The starting design is a 92-residue minibinder that lays its first strand alongside a strand of its target, an EF-Tu-like domain-containing protein from Bacteroidota.

Target sequence: MGKAFGTDSQSTAVTAKYTIKDTFKITGRGLVLAGHIDEGIIYIGDFIEFNALDKRRKRKITGIEGIRKANPNKTNTGLLIKCEDENEIDELRTWRPDNEVGLIFKE

Starting design: DDDYFVFRFIESTDGKLYLLLDIVDEDGDAESFLFEVLKDDDGNIKFKNVEDGEIVDFEDVFGFLDEDFMDRIMKNFPESFVRKFRNVFFLQ

The predicted pose of the binder on its target:
Amino acid sequence: MGKAFGTDSQSTAVTAKYTIKDTFKITGRGLVLAGHIDEGIIYIGDFIEFNALDKRRKRKITGIEGIRKANPNKTNTGLLIKCEDENEIDELRTWRPDNEVGLIFKE
Amino acid sequence: DDDYFVFRFIESTDGKLYLLLDIVDEDGDAESFLFEVLKDDDGNIKFKNVEDGEIVDFEDVFGFLDEDFMDRIMKNFPESFVRKFRNVFFLQ
Repeated sequence: MGKAFGTDSQSTAVTAKYTIKDTFKITGRGLVLAGHIDEGIIYIGDFIEFNALDKRRKRKITGIEGIRKANPNKTNTGLLIKCEDENEIDELRTWRPDNEVGLIFKE
Repeated sequence: DDDYFVFRFIESTDGKLYLLLDIVDEDGDAESFLFEVLKDDDGNIKFKNVEDGEIVDFEDVFGFLDEDFMDRIMKNFPESFVRKFRNVFFLQ
């Protein structure tokens, strides 16, 4: 199903776009990007490429969850990502996303 | 400021549908609840806590879920589950 809508974006098939609005941690599971999908379809095992704290990052998506927060900010989907270490988790928890758009790739 | 509600739906091998709900605080600590998804005699969706049998109605809490989110979740589930899930949770 997902590949039926392949993109004509650059170098390697961007398959989805995701707006990052917040981050939070789940102890024992890692860091969750909170936000919403703008277009396309995201699968577990895909990668999200985004800028955070002056650094271009590309991280594997290891989980996709429904989420809700009492203060609405168009946040309905959580992407659990594989950070490099605990230090990155702690770092990204302090990052204030300014509607950063992450690009989704299969690899 | 507020806790995050994190959830996913699980179909067991016997065909029952479950909701796993984590309430995650600002420190990242989660309290987890597992509910069986049921339909009452009037067709309303109810959630039965599997630990103590208490019935709760999460419909108002989860009213923010939209059609695009449904489509994304459904790709990770068998078609039979997706049909149940649509009829039970997001299509009224």

Binder F5 and F7 make backbone hydrogen bonds with target R68 and G66, while binder Y4, V6 and V24 cover a hydrophobic patch around target F24, I26 and I67. Nearby, binder D22 forms a salt bridge with target R29, and binder G28 and D29 hydrogen-bond to target T27.

Every structure and effect described here comes from computational prediction, not measurement. Each candidate adds mutations to the incumbent, the best design so far, and is compared with it.

## Candidate 1: positions 26, 64, 69 and 72

With E26->Y, F64->Y, F69->I and R72->K, the design ranks about the same. Binder position 26 bonds to target R93 through its backbone, which survives the swap. I69 rests against target N76 as F69 did, Y64 only grazes target R68 where F64 lay against it, and position 72 still has no lasting contact. The starting design remains the incumbent.

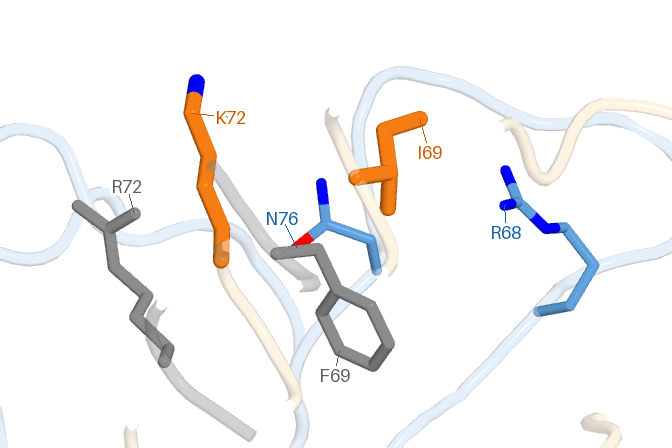
F69->I and R72->K near target R68 and N76, with the old binder overlaid on the new pose, old side chains gray, new ones orange and target residues blue. Only one of the repeated predictions is pictured each time, with dashes for its possible hydrogen bonds; the text goes by what most predictions agree on, which may be fewer bonds.

## Candidate 2: positions 6, 7, 24 and 61

V6->F, F7->A, V24->I and V61->Y make a poorer predicted binder, with no reliable placement on the target. Binder V6 and V24 sit against target F24 and I26, where larger side chains may not fit, and alanine removes the ring that lay over target G66 and I67. Any of these could be responsible.

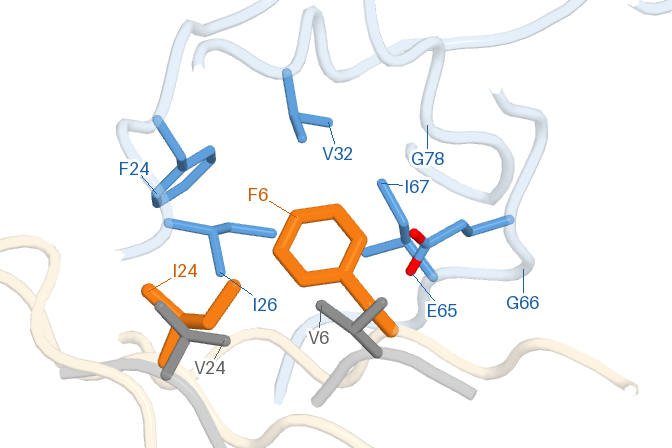
V6->F and V24->I, with target residues including F24, I26, E65 and I67.

## Candidate 3: positions 5 and 7

F5->E and F7->Y are predicted to improve binding. Binder E5 keeps the backbone bond to target R68 and adds side-chain packing and a salt bridge with it, while Y7 repeats the contacts of F7. The pose shifts and some hydrophobic contacts lapse, including binder V6 with target I67. The new charge pair is the likelier source of the gain, and both mutations enter the incumbent.

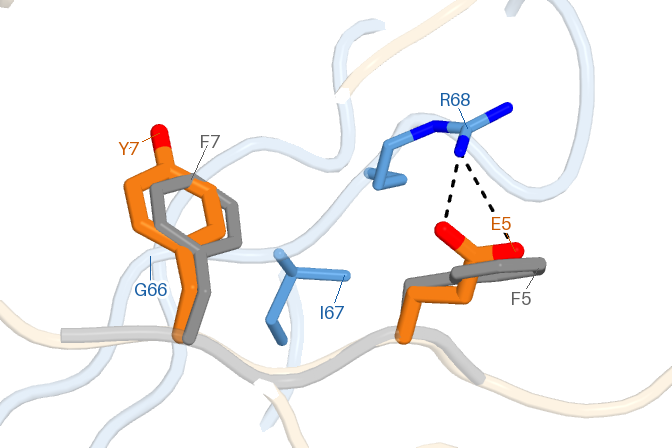
F7->Y and F5->E beside target G66, I67 and R68.

## Candidate 4: positions 4, 8, 62 and 64

The combination of Y4->I, R8->H, F62->E and F64->E ranks far worse, and its pose is uncertain. Binder Y4 had hydrogen-bonded to target D22 while covering F24, A34 and I67, and isoleucine has neither the hydroxyl nor the broad ring for that job. Binder R8's salt bridge to target E65 and F62's contact with target R68 are also at stake, so the cause stays open.

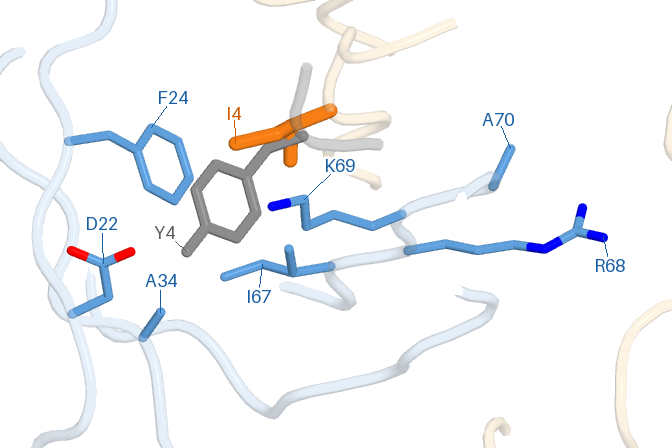
Y4->I, with target residues including D22, F24, A34 and I67.

## Candidate 5: positions 8 and 64

R8->S with F64->H is predicted to impair binding. Binder R8 was in a mixed position, attracted to target E65 but close to the like charge of target R29. Serine removes that repulsion and trades the salt bridge for a hydrogen bond. H64 merely brushes target R68, and the pose shifts. These contacts do not clearly explain the decline.

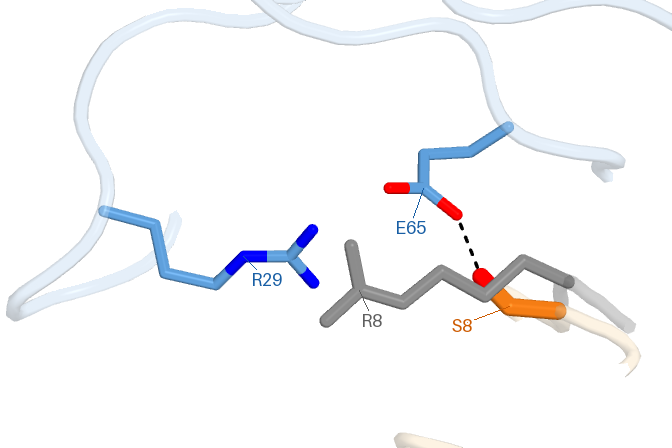
R8->S with target R29 and E65.

## Candidate 6: positions 4, 8, 62 and 72

Y4->W, R8->S, F62->K and R72->M together give a better predicted binder. Binder W4 gives up the hydrogen bond to target D22 but spreads out to reach R68 and K69. M72 settles against target I37, I64 and T77, a largely nonpolar surface that plausibly suits methionine better than charged arginine.

S8 hardly meets target E65 and K62 loses target R68, but in the shifted pose binder D60 forms a salt bridge with that arginine. No single mutation can take the credit, and all four carry forward.

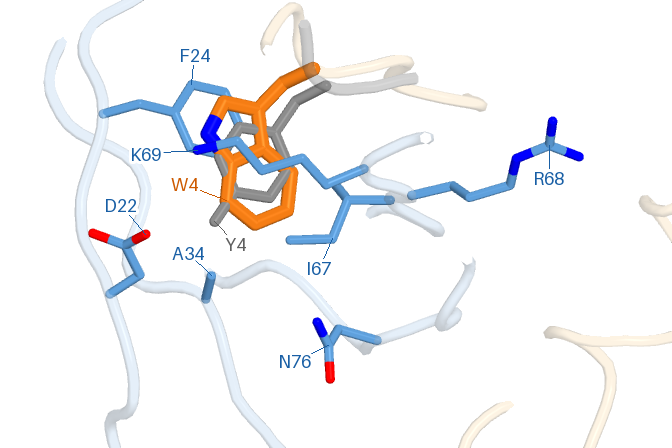
Y4->W, with target residues including D22, F24, I67, R68 and K69.

## Candidate 7: positions 27 and 64

The design ranks worse with D27->N and F64->H. Binder position 27 only skims target K25, T27 and R93 either way, though asparagine removes a negative charge near two basic residues. H64 leaves the phenylalanine's place on target G66 and T75 to lie against R68 and hydrogen-bond with it. The lost charge or the lost packing may outweigh that new bond.

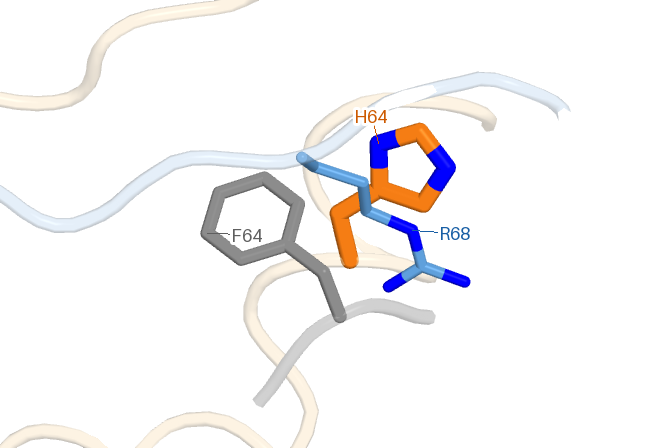
F64->H beside target R68, with the old binder overlaid on the new pose.

## Candidate 8: positions 72 and 76

M72->Y and N76->T yield a poorer predicted binder. Y72 keeps target I64 and picks up I42, but loses I37 and T77. Binder N76 had hydrogen-bonded to the backbone of target I42 and I44, whereas the shorter threonine retains only a contact with Y43. Losing the amide's bonds is a plausible cost, though the bulkier ring at 72 may contribute.

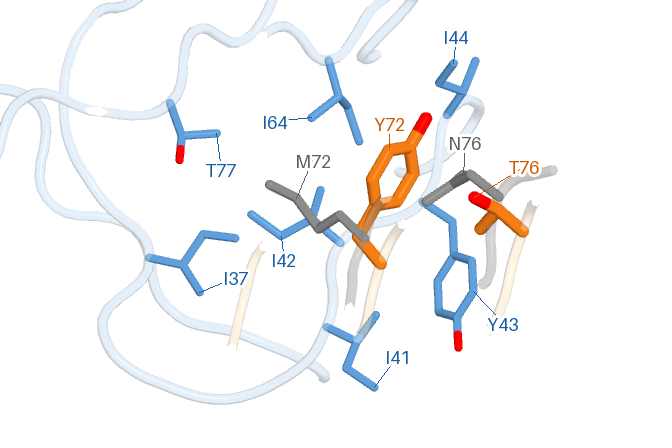
M72->Y and N76->T, with target residues including I37, I42, Y43, I44 and I64.

## Candidate 9: positions 2, 5, 60 and 71

D2->K, E5->S, D60->P and D71->Y are predicted to impair binding severely, leaving no trustworthy pose. Binder E5 and D60 were both salt-bridged to target R68, and neither replacement is charged. Proline may also distort the binder's first helix, and K2 puts a positive charge where aspartate lay near target K69.

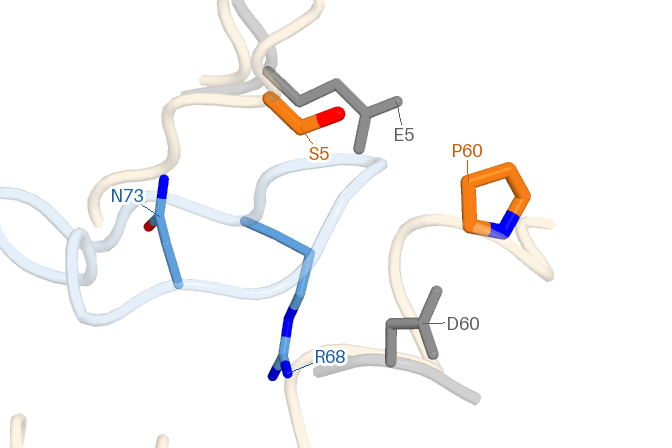
E5->S and D60->P with target R68 and N73.

## Candidate 10: positions 5, 30, 60 and 69

With E5->Q, A30->G, D60->N and F69->E, the design ranks far worse. Binder Q5 keeps its backbone bond and packing with target R68, but the salt bridge goes, and N60 drops out of contact. Since amides closely match the acids in shape, this suggests that charge matters here. However, the pose also shifts, and E69 abandons the phenylalanine's seat on target E65 and G66.

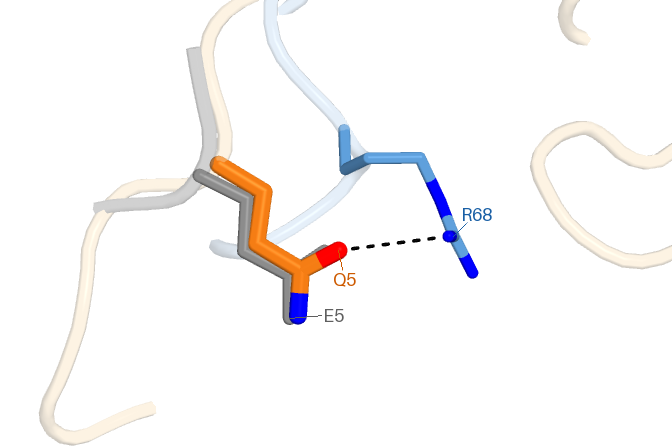
E5->Q beside target R68.

## Candidate 11: positions 5 and 69

E5->F and F69->L make a much poorer predicted binder. Back at phenylalanine, binder position 5 holds target R68 by the backbone alone. Binder D60 loses its salt bridge too, although D66 forms one instead. L69 has no lasting contact where the ring lay on target E65 and G66, so both mutations remove interactions that may matter.

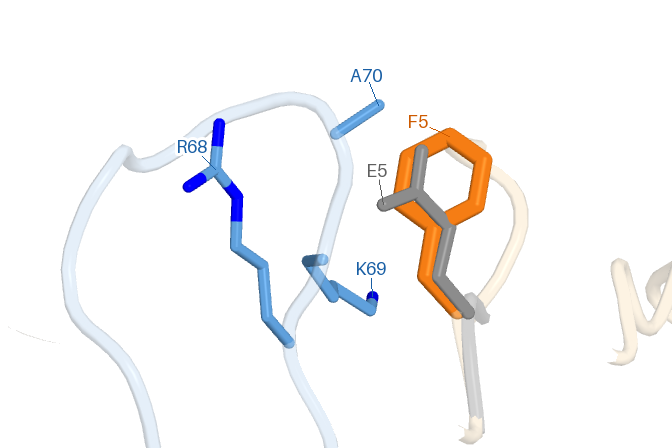
E5->F with target R68, K69 and A70.

## Candidate 12: positions 4, 66 and 79

W4->Y, D66->S and E79->D rank far worse than the incumbent. Binder Y4 regains the hydrogen bond to target D22 but does not reach R68. Elsewhere, packing is lost between binder V6 and target I67, D60 and target R68, and F64 and target G66. Positions 66 and 79 have no lasting contact before or after, and the size of the drop is hard to explain from the contacts.

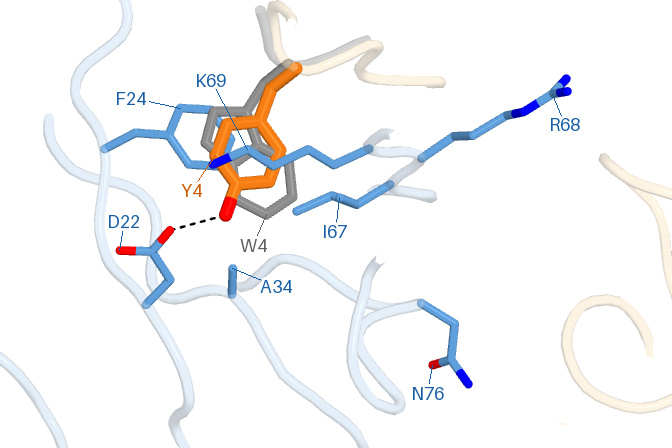
W4->Y, with target residues including D22, F24, I67 and R68.

## Candidate 13: positions 4, 28 and 75

A much poorer predicted binder results from W4->Y, G28->Q and K75->L, and no dependable pose emerges. Binder G28 made backbone hydrogen bonds with target T27, a close approach that may need glycine's small size or flexibility. K75 lay along target I41 and Y43. Tyrosine at 4 has docked well before, which casts more suspicion on the other two mutations.

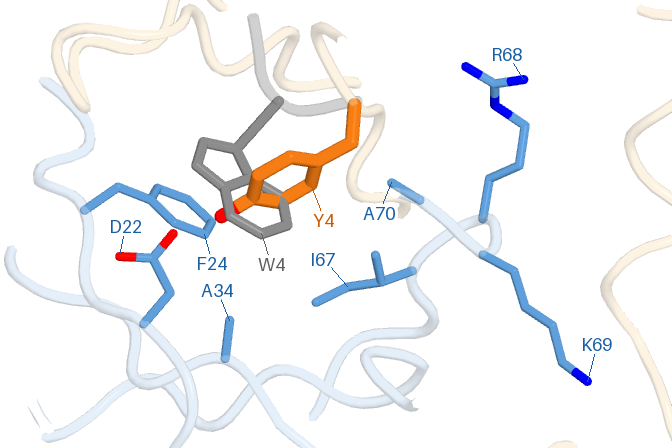
W4->Y, with target residues including D22, F24, A34 and K69.

## Candidate 14: positions 4, 64 and 84

W4->Y, F64->H and K84->L are predicted to improve binding. Binder Y4 hydrogen-bonds to target D22, H64 moves from target G66 and T75 onto R68, and L84 stays clear of the interface. Binder S8 gains a hydrogen bond to target R29, D66 meets target N76 and F69 reaches target I64, while D60 loses its salt bridge.

Both W4->Y and F64->H have appeared in poorer candidates, so their value seems to depend on the mutations around them. All three join the incumbent.

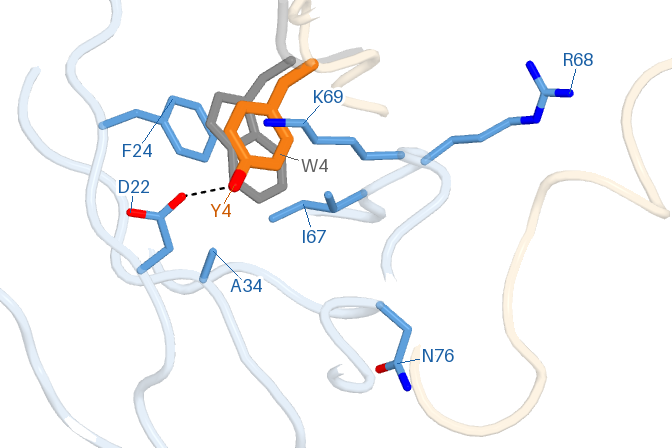
W4->Y, with target residues including D22, F24, I67 and K69.

## Candidate 15: positions 2, 20, 22 and 75

D2->Q, L20->A, D22->T and K75->S rank far worse, and the binder cannot be placed with confidence. Threonine cannot replace the salt bridge from binder D22 to target R29, and serine is probably too short to reach target I41 as K75 did. Binder D2 and L20 made only glancing contacts, so the salt bridge is the leading suspect, though it is not tested alone.

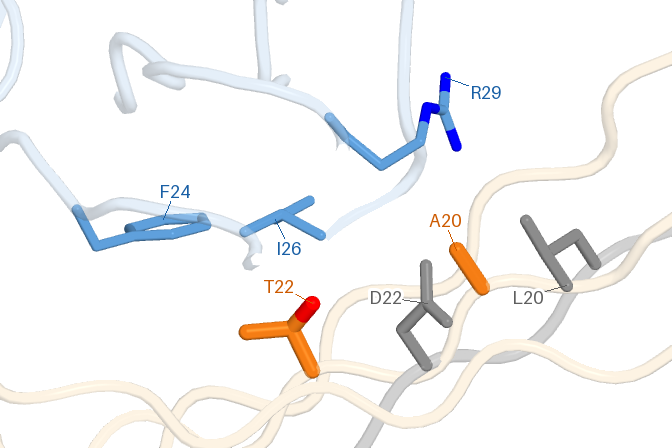
D22->T and L20->A with target F24, I26 and R29.

## Candidate 16: positions 5, 20, 76 and 77

E5->R, L20->V, N76->V and F77->A are predicted to impair binding. Binder R5 keeps the backbone bond to target R68, but its charge can no longer complement that arginine. V76 cannot make the amide's hydrogen bonds to target I42 and I44, and in a shifted pose it lies against I64, E65 and G66 instead. A77 loses the ring's contact with target I44, and V20 makes no lasting contact. The incumbent stays.

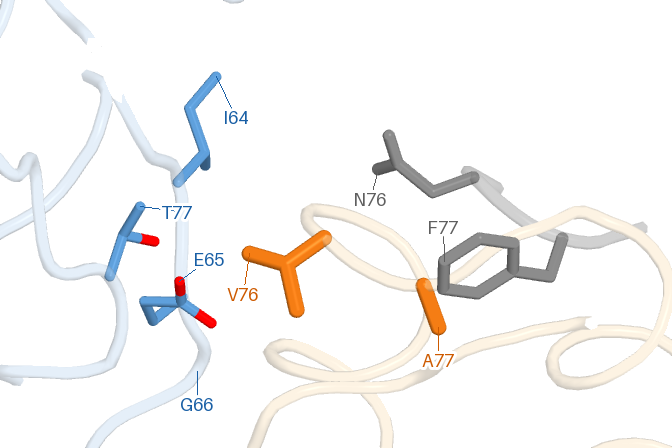
N76->V and F77->A near target I64, E65, G66 and T77, with the old binder overlaid on the new pose.

## What the target wants

Candidate 14 is the best design overall. It ranks far better than the start and has a confidently predicted interface, carrying F5->E, F7->Y, R8->S, F62->K, F64->H, R72->M and K84->L.

Final design: DDDYEVYSFIESTDGKLYLLLDIVDEDGDAESFLFEVLKDDDGNIKFKNVEDGEIVDFEDVKGHLDEDFMDMIMKNFPESFVRLFRNVFFLQ

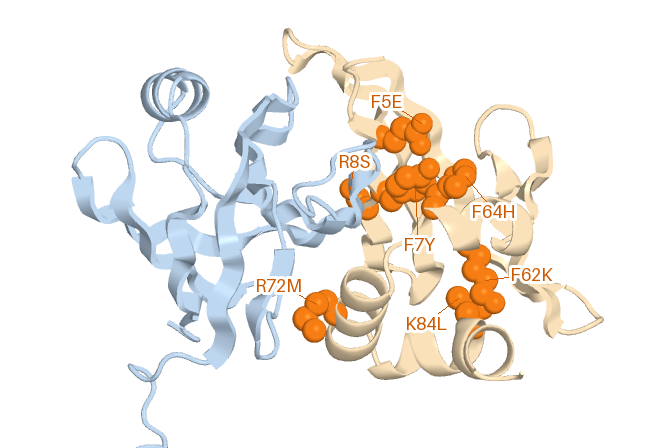
The whole final complex, with the target pale blue, the binder pale orange and side chains that differ from the start shown as orange spheres.

Mutations always came in groups, so preferences at single positions are inferences. The predictions favor a binder strand paired with target G66 and R68, with a large aromatic at binder position 4 over target F24 and I67, glutamate at 5 for target R68, and an aromatic at 7. They favor compact valines at 6 and 24 against target I26, aspartate at 22 for target R29, and glycine at 28 beside target T27. Serine at 8 can hydrogen-bond to both target R29 and E65.

Around the binder's second helix, they favor phenylalanine at 69 and methionine at 72 against target I64 and its neighbors, lysine at 75 along target I41, asparagine at 76 for the backbone of target I42 and I44, and phenylalanine at 77 on target I44. The changes to avoid, by these predictions, are removing the acids at 5 and 22, enlarging 6, 24 or 28, replacing the rings at 4, 7 or 77 with smaller aliphatic side chains, and giving up the amide at 76.